# Swapping side chains on a nanobody against peptide deformylase

The target was peptide deformylase from Planctomycetota.

Target sequence: MEADPQSLEIVIHPHEVLRQQAEPVAAVTDEVRGVAGRMIELMHEAPGVGLAAPQVGLSWRLFVVNATGEPGDDVVFINPRFIELGRDQDVYDEGCLSLPEITVNVRRPTRAVIEAQGLDGEVFRLESDEFPARVWQHEYDHLDGVLIIDKMSPTDRIANRVALKALEEG

Starting nanobody (numbered sequentially, not by an antibody scheme): QVQLQESGGGLVQPGGSLRLSCAASGDISRFYLMGWYRQSPGKQRELVATISRDGSTNHVYSVKGRFTISRENAKNAWYLQMNSLKPEDTGVYYCHAGFGIEIMSWGQGTQVTVSS

None of these binders was made or tested, so all structures and binding effects are predictions.

## CDR2 and CDR3

For the first variant, carrying p.Arg53Ile in CDR2 and p.Gly100Asp in CDR3, predicted association was less favorable than for the starting design. Neither binder could be placed reliably on the target, so contacts offered no explanation. The start remained the baseline.

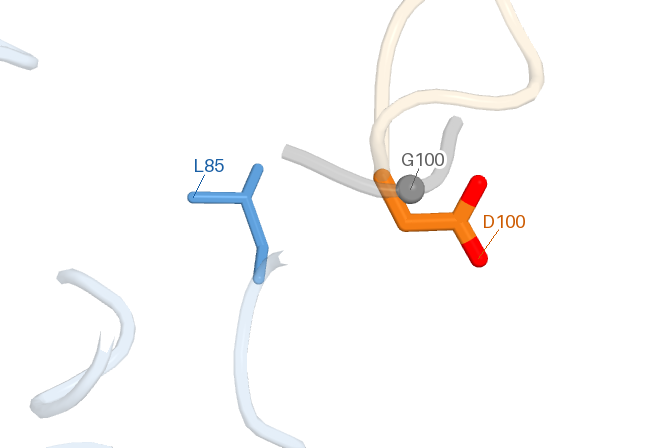
The p.Gly100Asp swap near target Leu85, with the old binder laid onto the new pose (old side chain gray, new orange, target blue). These views use one predicted model apiece and draw its polar contacts as dashes; the discussion ignores those that don't recur across predictions.

With p.Glu102Asn, the binder was predicted to hold the target far more firmly, and this became the baseline. A defined pose emerged, with Asn102 in CDR3 hydrogen-bonding to the backbone of target Val49 and resting against target Leu97. A short, neutral amide probably suited this spot because it can donate a hydrogen bond and costs less to bury than a carboxylate.

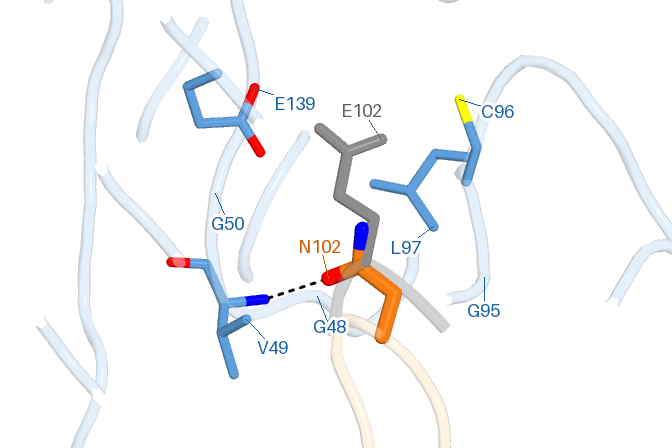
The p.Glu102Asn swap among target Val49, Leu97 and Glu139.

The binder bearing p.Asp54Lys underperformed the baseline in the prediction. Asp54 in CDR2 had no lasting contact, whereas the lysine formed a salt bridge with target Glu130, and binder Asn102 gained a hydrogen bond to the backbone of target Gly50. These gains did not explain the loss, although exposed salt bridges often barely repay the cost of shedding water.

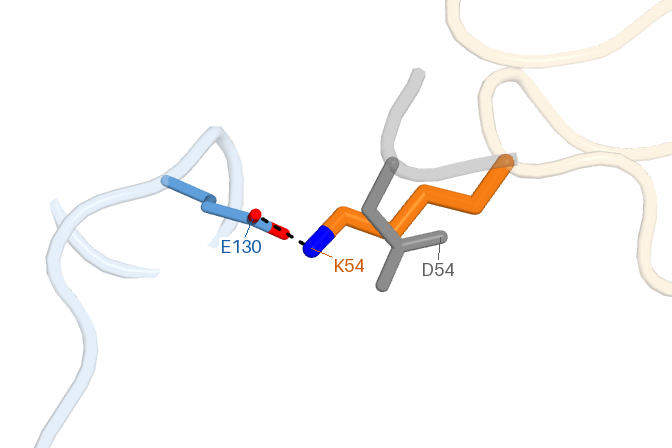
The p.Asp54Lys swap beside target Glu130.

## Across the three loops

Modeling suggested that p.Leu33Arg with p.Asn102Arg greatly loosened binding. Leu33 in CDR1 had leaned on target Thr68, and Asn102 on target Leu97, but the variant had no dependable pose. Either long, charged arginine could have been a poor fit.

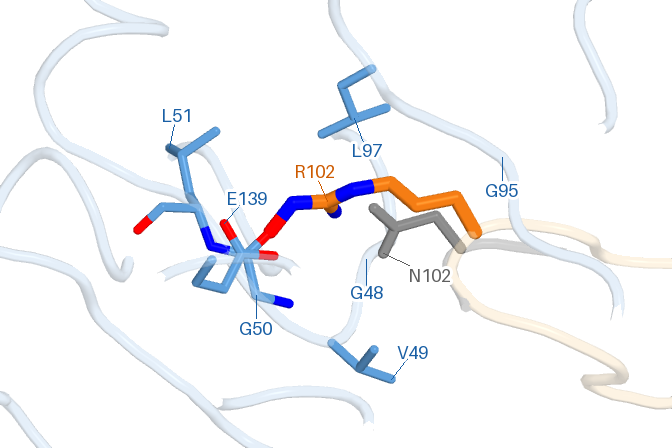
The p.Asn102Arg swap near target Val49, Leu97 and Glu139.

Incorporating p.Tyr32Met sharply reduced predicted affinity. The CDR1 tyrosine had lain against target Val49 and Phe131, and without it the binder's placement became uncertain. A flexible methionine apparently could not, by itself, replace the broad ring.

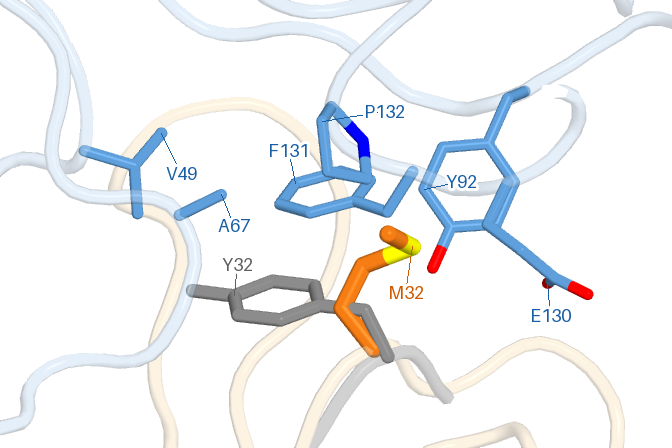
The p.Tyr32Met variant laid onto the earlier pose, near target Val49, Tyr92 and Phe131.

For the binder carrying p.Ile101Thr and p.Asn102Glu, computed association was strongly disfavored. Ile101 had made backbone-to-backbone hydrogen bonds with target Asp93 and Gly95 while nestling among target Glu94, Phe131, Arg134, Val135 and His138. No clear pose survived. Threonine added polarity at an enclosed site, but the return of Glu102 might have been enough alone.

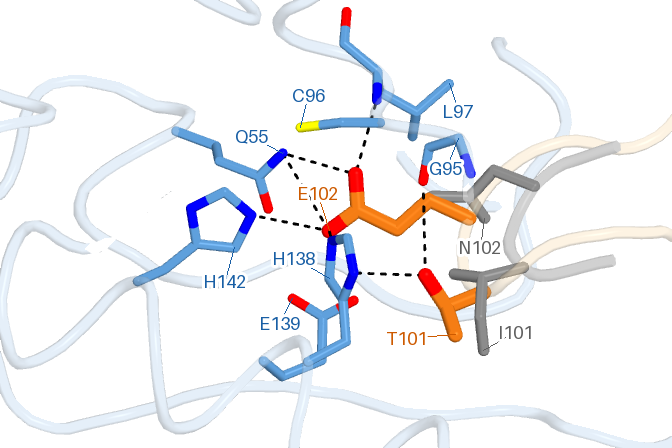
The p.Ile101Thr and p.Asn102Glu swaps near target Gly95, Leu97 and His138.

With p.Asp54Tyr and p.Gly100Lys, the binder was expected to hold the target much less firmly. Asp54 had lacked a regular partner, while Gly100 had grazed target Tyr92, Asp93 and Phe131. The variant could not be positioned with confidence. Crowding by the lysine was plausible, though the swaps were not separated.

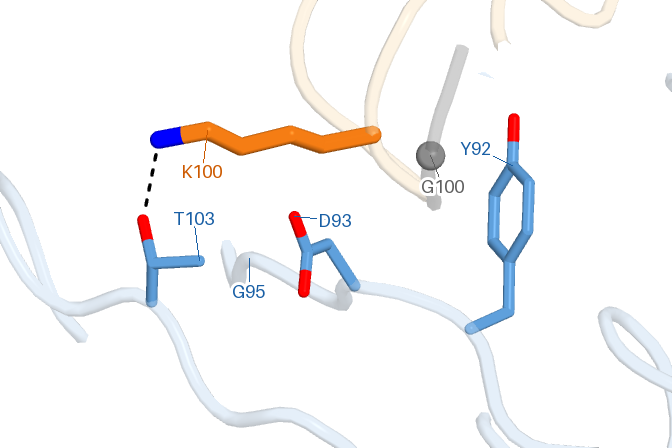
The p.Gly100Lys swap near target Tyr92, Asp93 and Gly95.

The binder bearing p.Arg53Asn and p.Ile101Val far outperformed the baseline in the prediction, and both swaps were carried forward. Asn53 brushed target Glu130, where arginine had made no stable contact. Val101 kept both backbone hydrogen bonds and most of isoleucine's packing, but no longer reached target Val135. The smaller side chain may have seated more comfortably, though this variant alone could not assign credit.

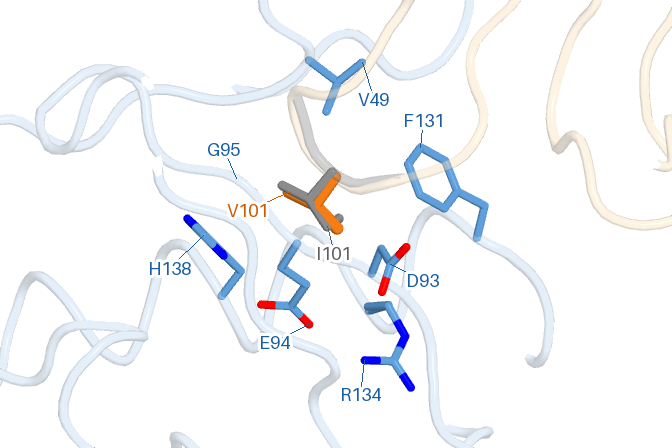
The p.Ile101Val swap among target Asp93, Gly95, Phe131 and His138.

## Around target Tyr92 and Phe131

The modeled complex suggested that p.Gly98Tyr loosened binding versus the new baseline. Gly98 in CDR3 had only skimmed target Tyr92. The added ring reached target Val49, but the backbones of binder Tyr32 and Phe99 lost their hydrogen bonds to target Tyr92, seemingly a poor trade.

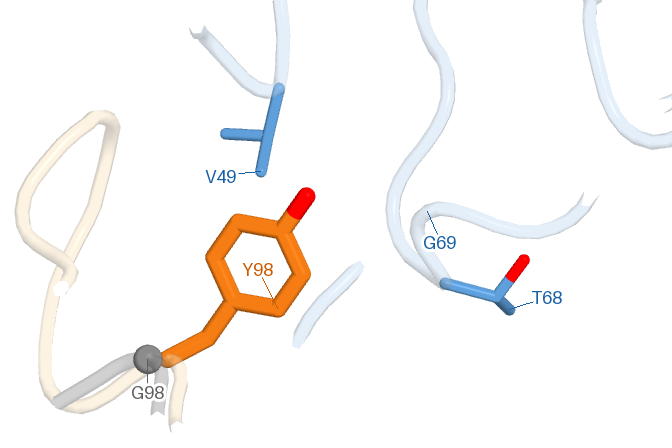
The p.Gly98Tyr swap near target Val49, Thr68 and Gly69.

Incorporating p.Tyr32Met with p.Phe99Leu cut predicted affinity steeply. Met32 packed against target Tyr92 and Phe131, and binder Val101 reached target Val135. However, binder positions 30, 32 and 99 all lost their backbone hydrogen bonds to target Tyr92, which the extra packing apparently did not offset.

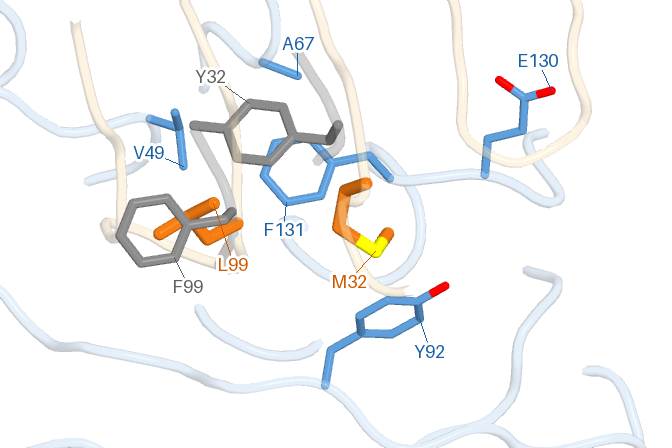
The p.Tyr32Met and p.Phe99Leu swaps near target Tyr92 and Phe131.

For p.Tyr32Met alone on this baseline, predicted association was again strongly disfavored. Methionine still touched target Phe131, but its backbone bond to target Tyr92 was gone, and binder Arg30 let go of target Val91 and Tyr92. This suggested that the tyrosine helped position the surrounding loop.

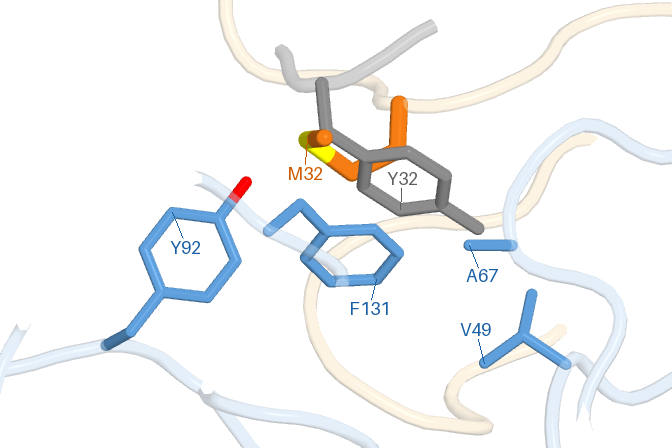
The p.Tyr32Met swap among target Val49, Ala67, Tyr92 and Phe131.

With p.Tyr32Leu and p.Asn58Tyr, the modeled binder held the target far less firmly. Leu32 kept contact with target Phe131, but the same CDR1 bonds disappeared. In CDR2, position 58 exchanged a hydrogen bond to target Glu70 for packing against target Pro71. New contacts from binder His96 and Trp106 to target Pro47 evidently fell short of compensating.

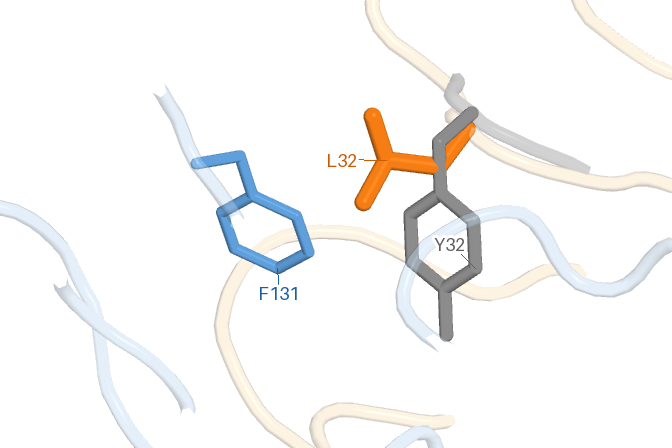
The p.Tyr32Leu swap beside target Phe131, with the old binder laid onto the new pose.

The binder bearing p.Gly100Glu was predicted to fall far below the baseline. Glycine's light contacts with target Tyr92, Asp93 and Phe131 gave way to an unresolved pose. There was probably little room for a side chain, and an acid could also have been repelled by target Asp93 and Glu94.

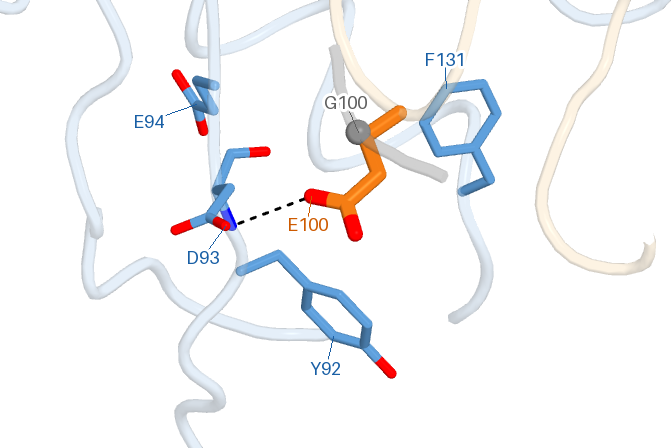
The p.Gly100Glu swap near target Tyr92, Asp93, Glu94 and Phe131.

Modeling indicated that p.Arg30Thr with p.Tyr32Asn loosened binding severely. Arg30 had bonded to target Val91 and Tyr92, whereas Thr30 found no lasting partner. Asn32 gave up target Tyr92 and Phe131 and merely grazed target Val49. The binder shifted, and its Leu47 and Asn58 lost target Glu70, so the disruption extended beyond CDR1.

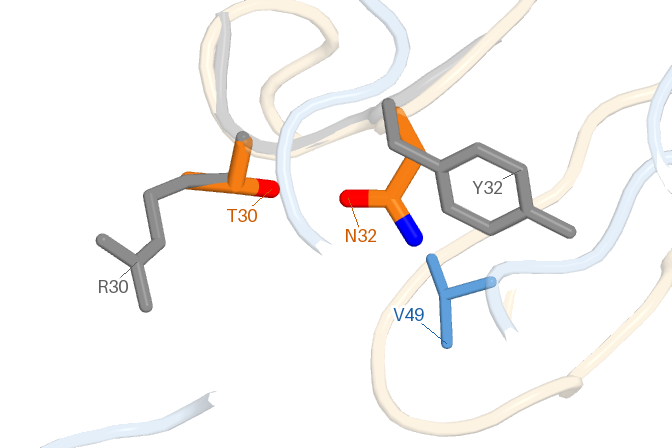
The p.Arg30Thr and p.Tyr32Asn swaps with target Val49, the old binder laid onto the new pose.

Incorporating p.Arg30Tyr and p.Tyr32Ser greatly reduced computed affinity. The original pair had engaged target Val91, Tyr92 and Phe131, but the variant lacked a trustworthy pose. Serine was probably too small to replace the ring, although either swap could have contributed.

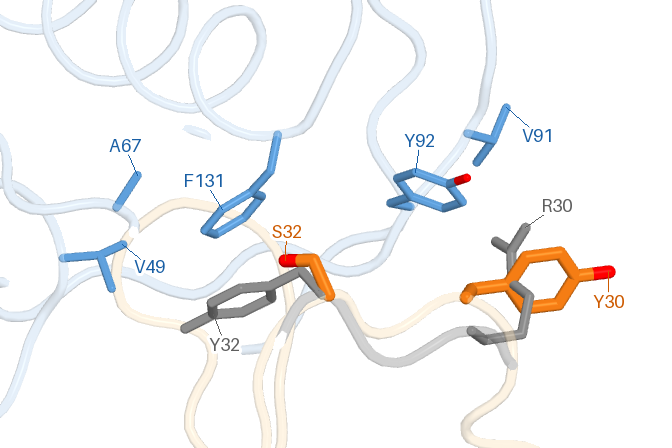
The p.Arg30Tyr and p.Tyr32Ser swaps near target Val91, Tyr92 and Phe131.

For the binder carrying p.Phe31Ile and p.Tyr32Phe, modeled association was far less favorable. Position 31 lost its faint touch on target Tyr92, and in a shifted pose Phe32 lay against target Pro47, Gly48 and Val49. CDR2 gained hydrogen bonds to target Glu70, while binder Arg30 lost those to target Val91 and Tyr92. The missing hydroxyl may have mattered, but so may the neighboring swap.

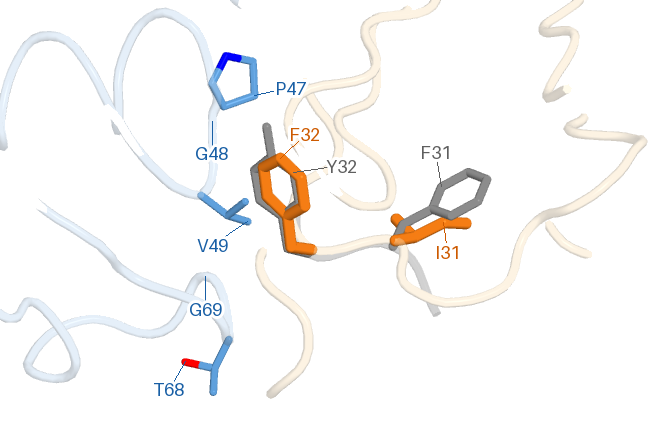
The p.Phe31Ile and p.Tyr32Phe swaps near target Pro47, Gly48 and Val49, with the old binder laid onto the new pose.

With p.Tyr32Met and p.Gly98Tyr together, the binder was predicted to hold the target about as firmly as the baseline, which was kept. Each swap had been harmful alone. Here Met32 packed against target Tyr92 and Phe131, and Tyr98 against target Val49 and Phe131, although the backbone bonds to target Tyr92 were still lost. Perhaps the new ring filled space vacated by the old one.

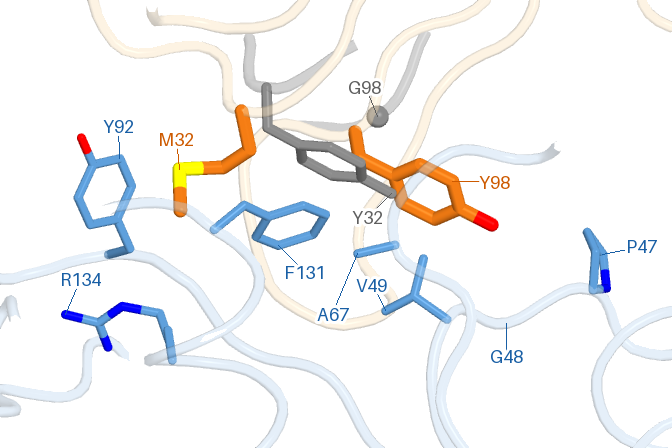
The p.Tyr32Met and p.Gly98Tyr swaps among target Val49, Tyr92 and Phe131.

## CDR3 beside target Val135

The binder bearing p.Val101Ile fell far short of the baseline in the prediction. Isoleucine kept the backbone bonds to target Asp93 and Gly95 and regained target Val135. Meanwhile, binder Arg30 and Tyr32 each lost a hydrogen bond, and binder Leu33 left target Thr68. One extra carbon may have nudged CDR1 out of place. Because Asn53 stayed, this variant isolated a predicted benefit of valine.

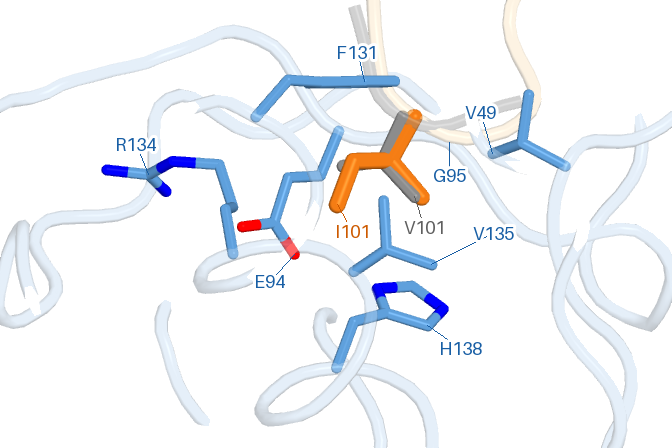
The p.Val101Ile swap among target Phe131, Arg134, Val135 and His138.

## What this target wants from a binder

The best design carried p.Arg53Asn, p.Ile101Val and p.Glu102Asn. It was predicted to bind far better than the start, with moderate confidence in its interface.

Final sequence: QVQLQESGGGLVQPGGSLRLSCAASGDISRFYLMGWYRQSPGKQRELVATISNDGSTNHVYSVKGRFTISRENAKNAWYLQMNSLKPEDTGVYYCHAGFGVNIMSWGQGTQVTVSS

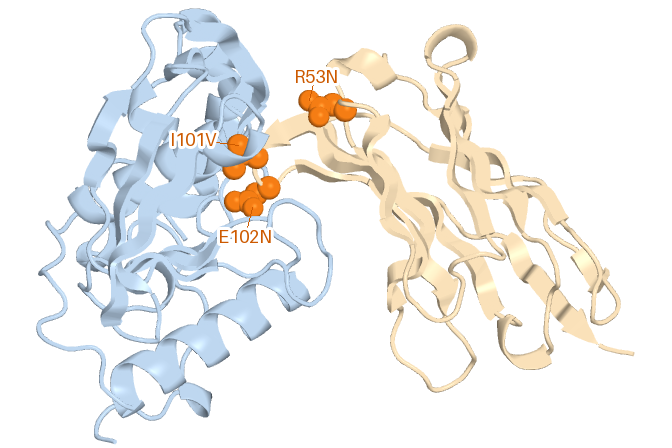
The whole final complex, with the target pale blue, the binder pale orange and side chains differing from the start as orange spheres.

The predictions favored compact, uncharged residues at the center of CDR3. Gly100 sat close to the target, Val101 paired its backbone with target Asp93 and Gly95, and Asn102 offered an amide to the backbone of target Val49. Binder Ile103 and Met104 added packing but were never varied.

In CDR1, they favored Arg30 and the aromatic Tyr32, whose backbones joined that of CDR3's Phe99 in bonding to target Tyr92. Binder Leu33 rested on target Thr68, while binder Leu47, Thr50 and Asn58 met target Glu70, the last two through hydrogen bonds. The contribution of binder Asn53 was never isolated.

The predictions argued against charged side chains at binder positions 100 and 102, isoleucine in place of Val101, and lysine at 54. Losing Tyr32 was tolerated only when position 98 supplied a tyrosine, and having both was disfavored. Added contacts were a poor guide to predicted affinity, especially when they cost existing hydrogen bonds.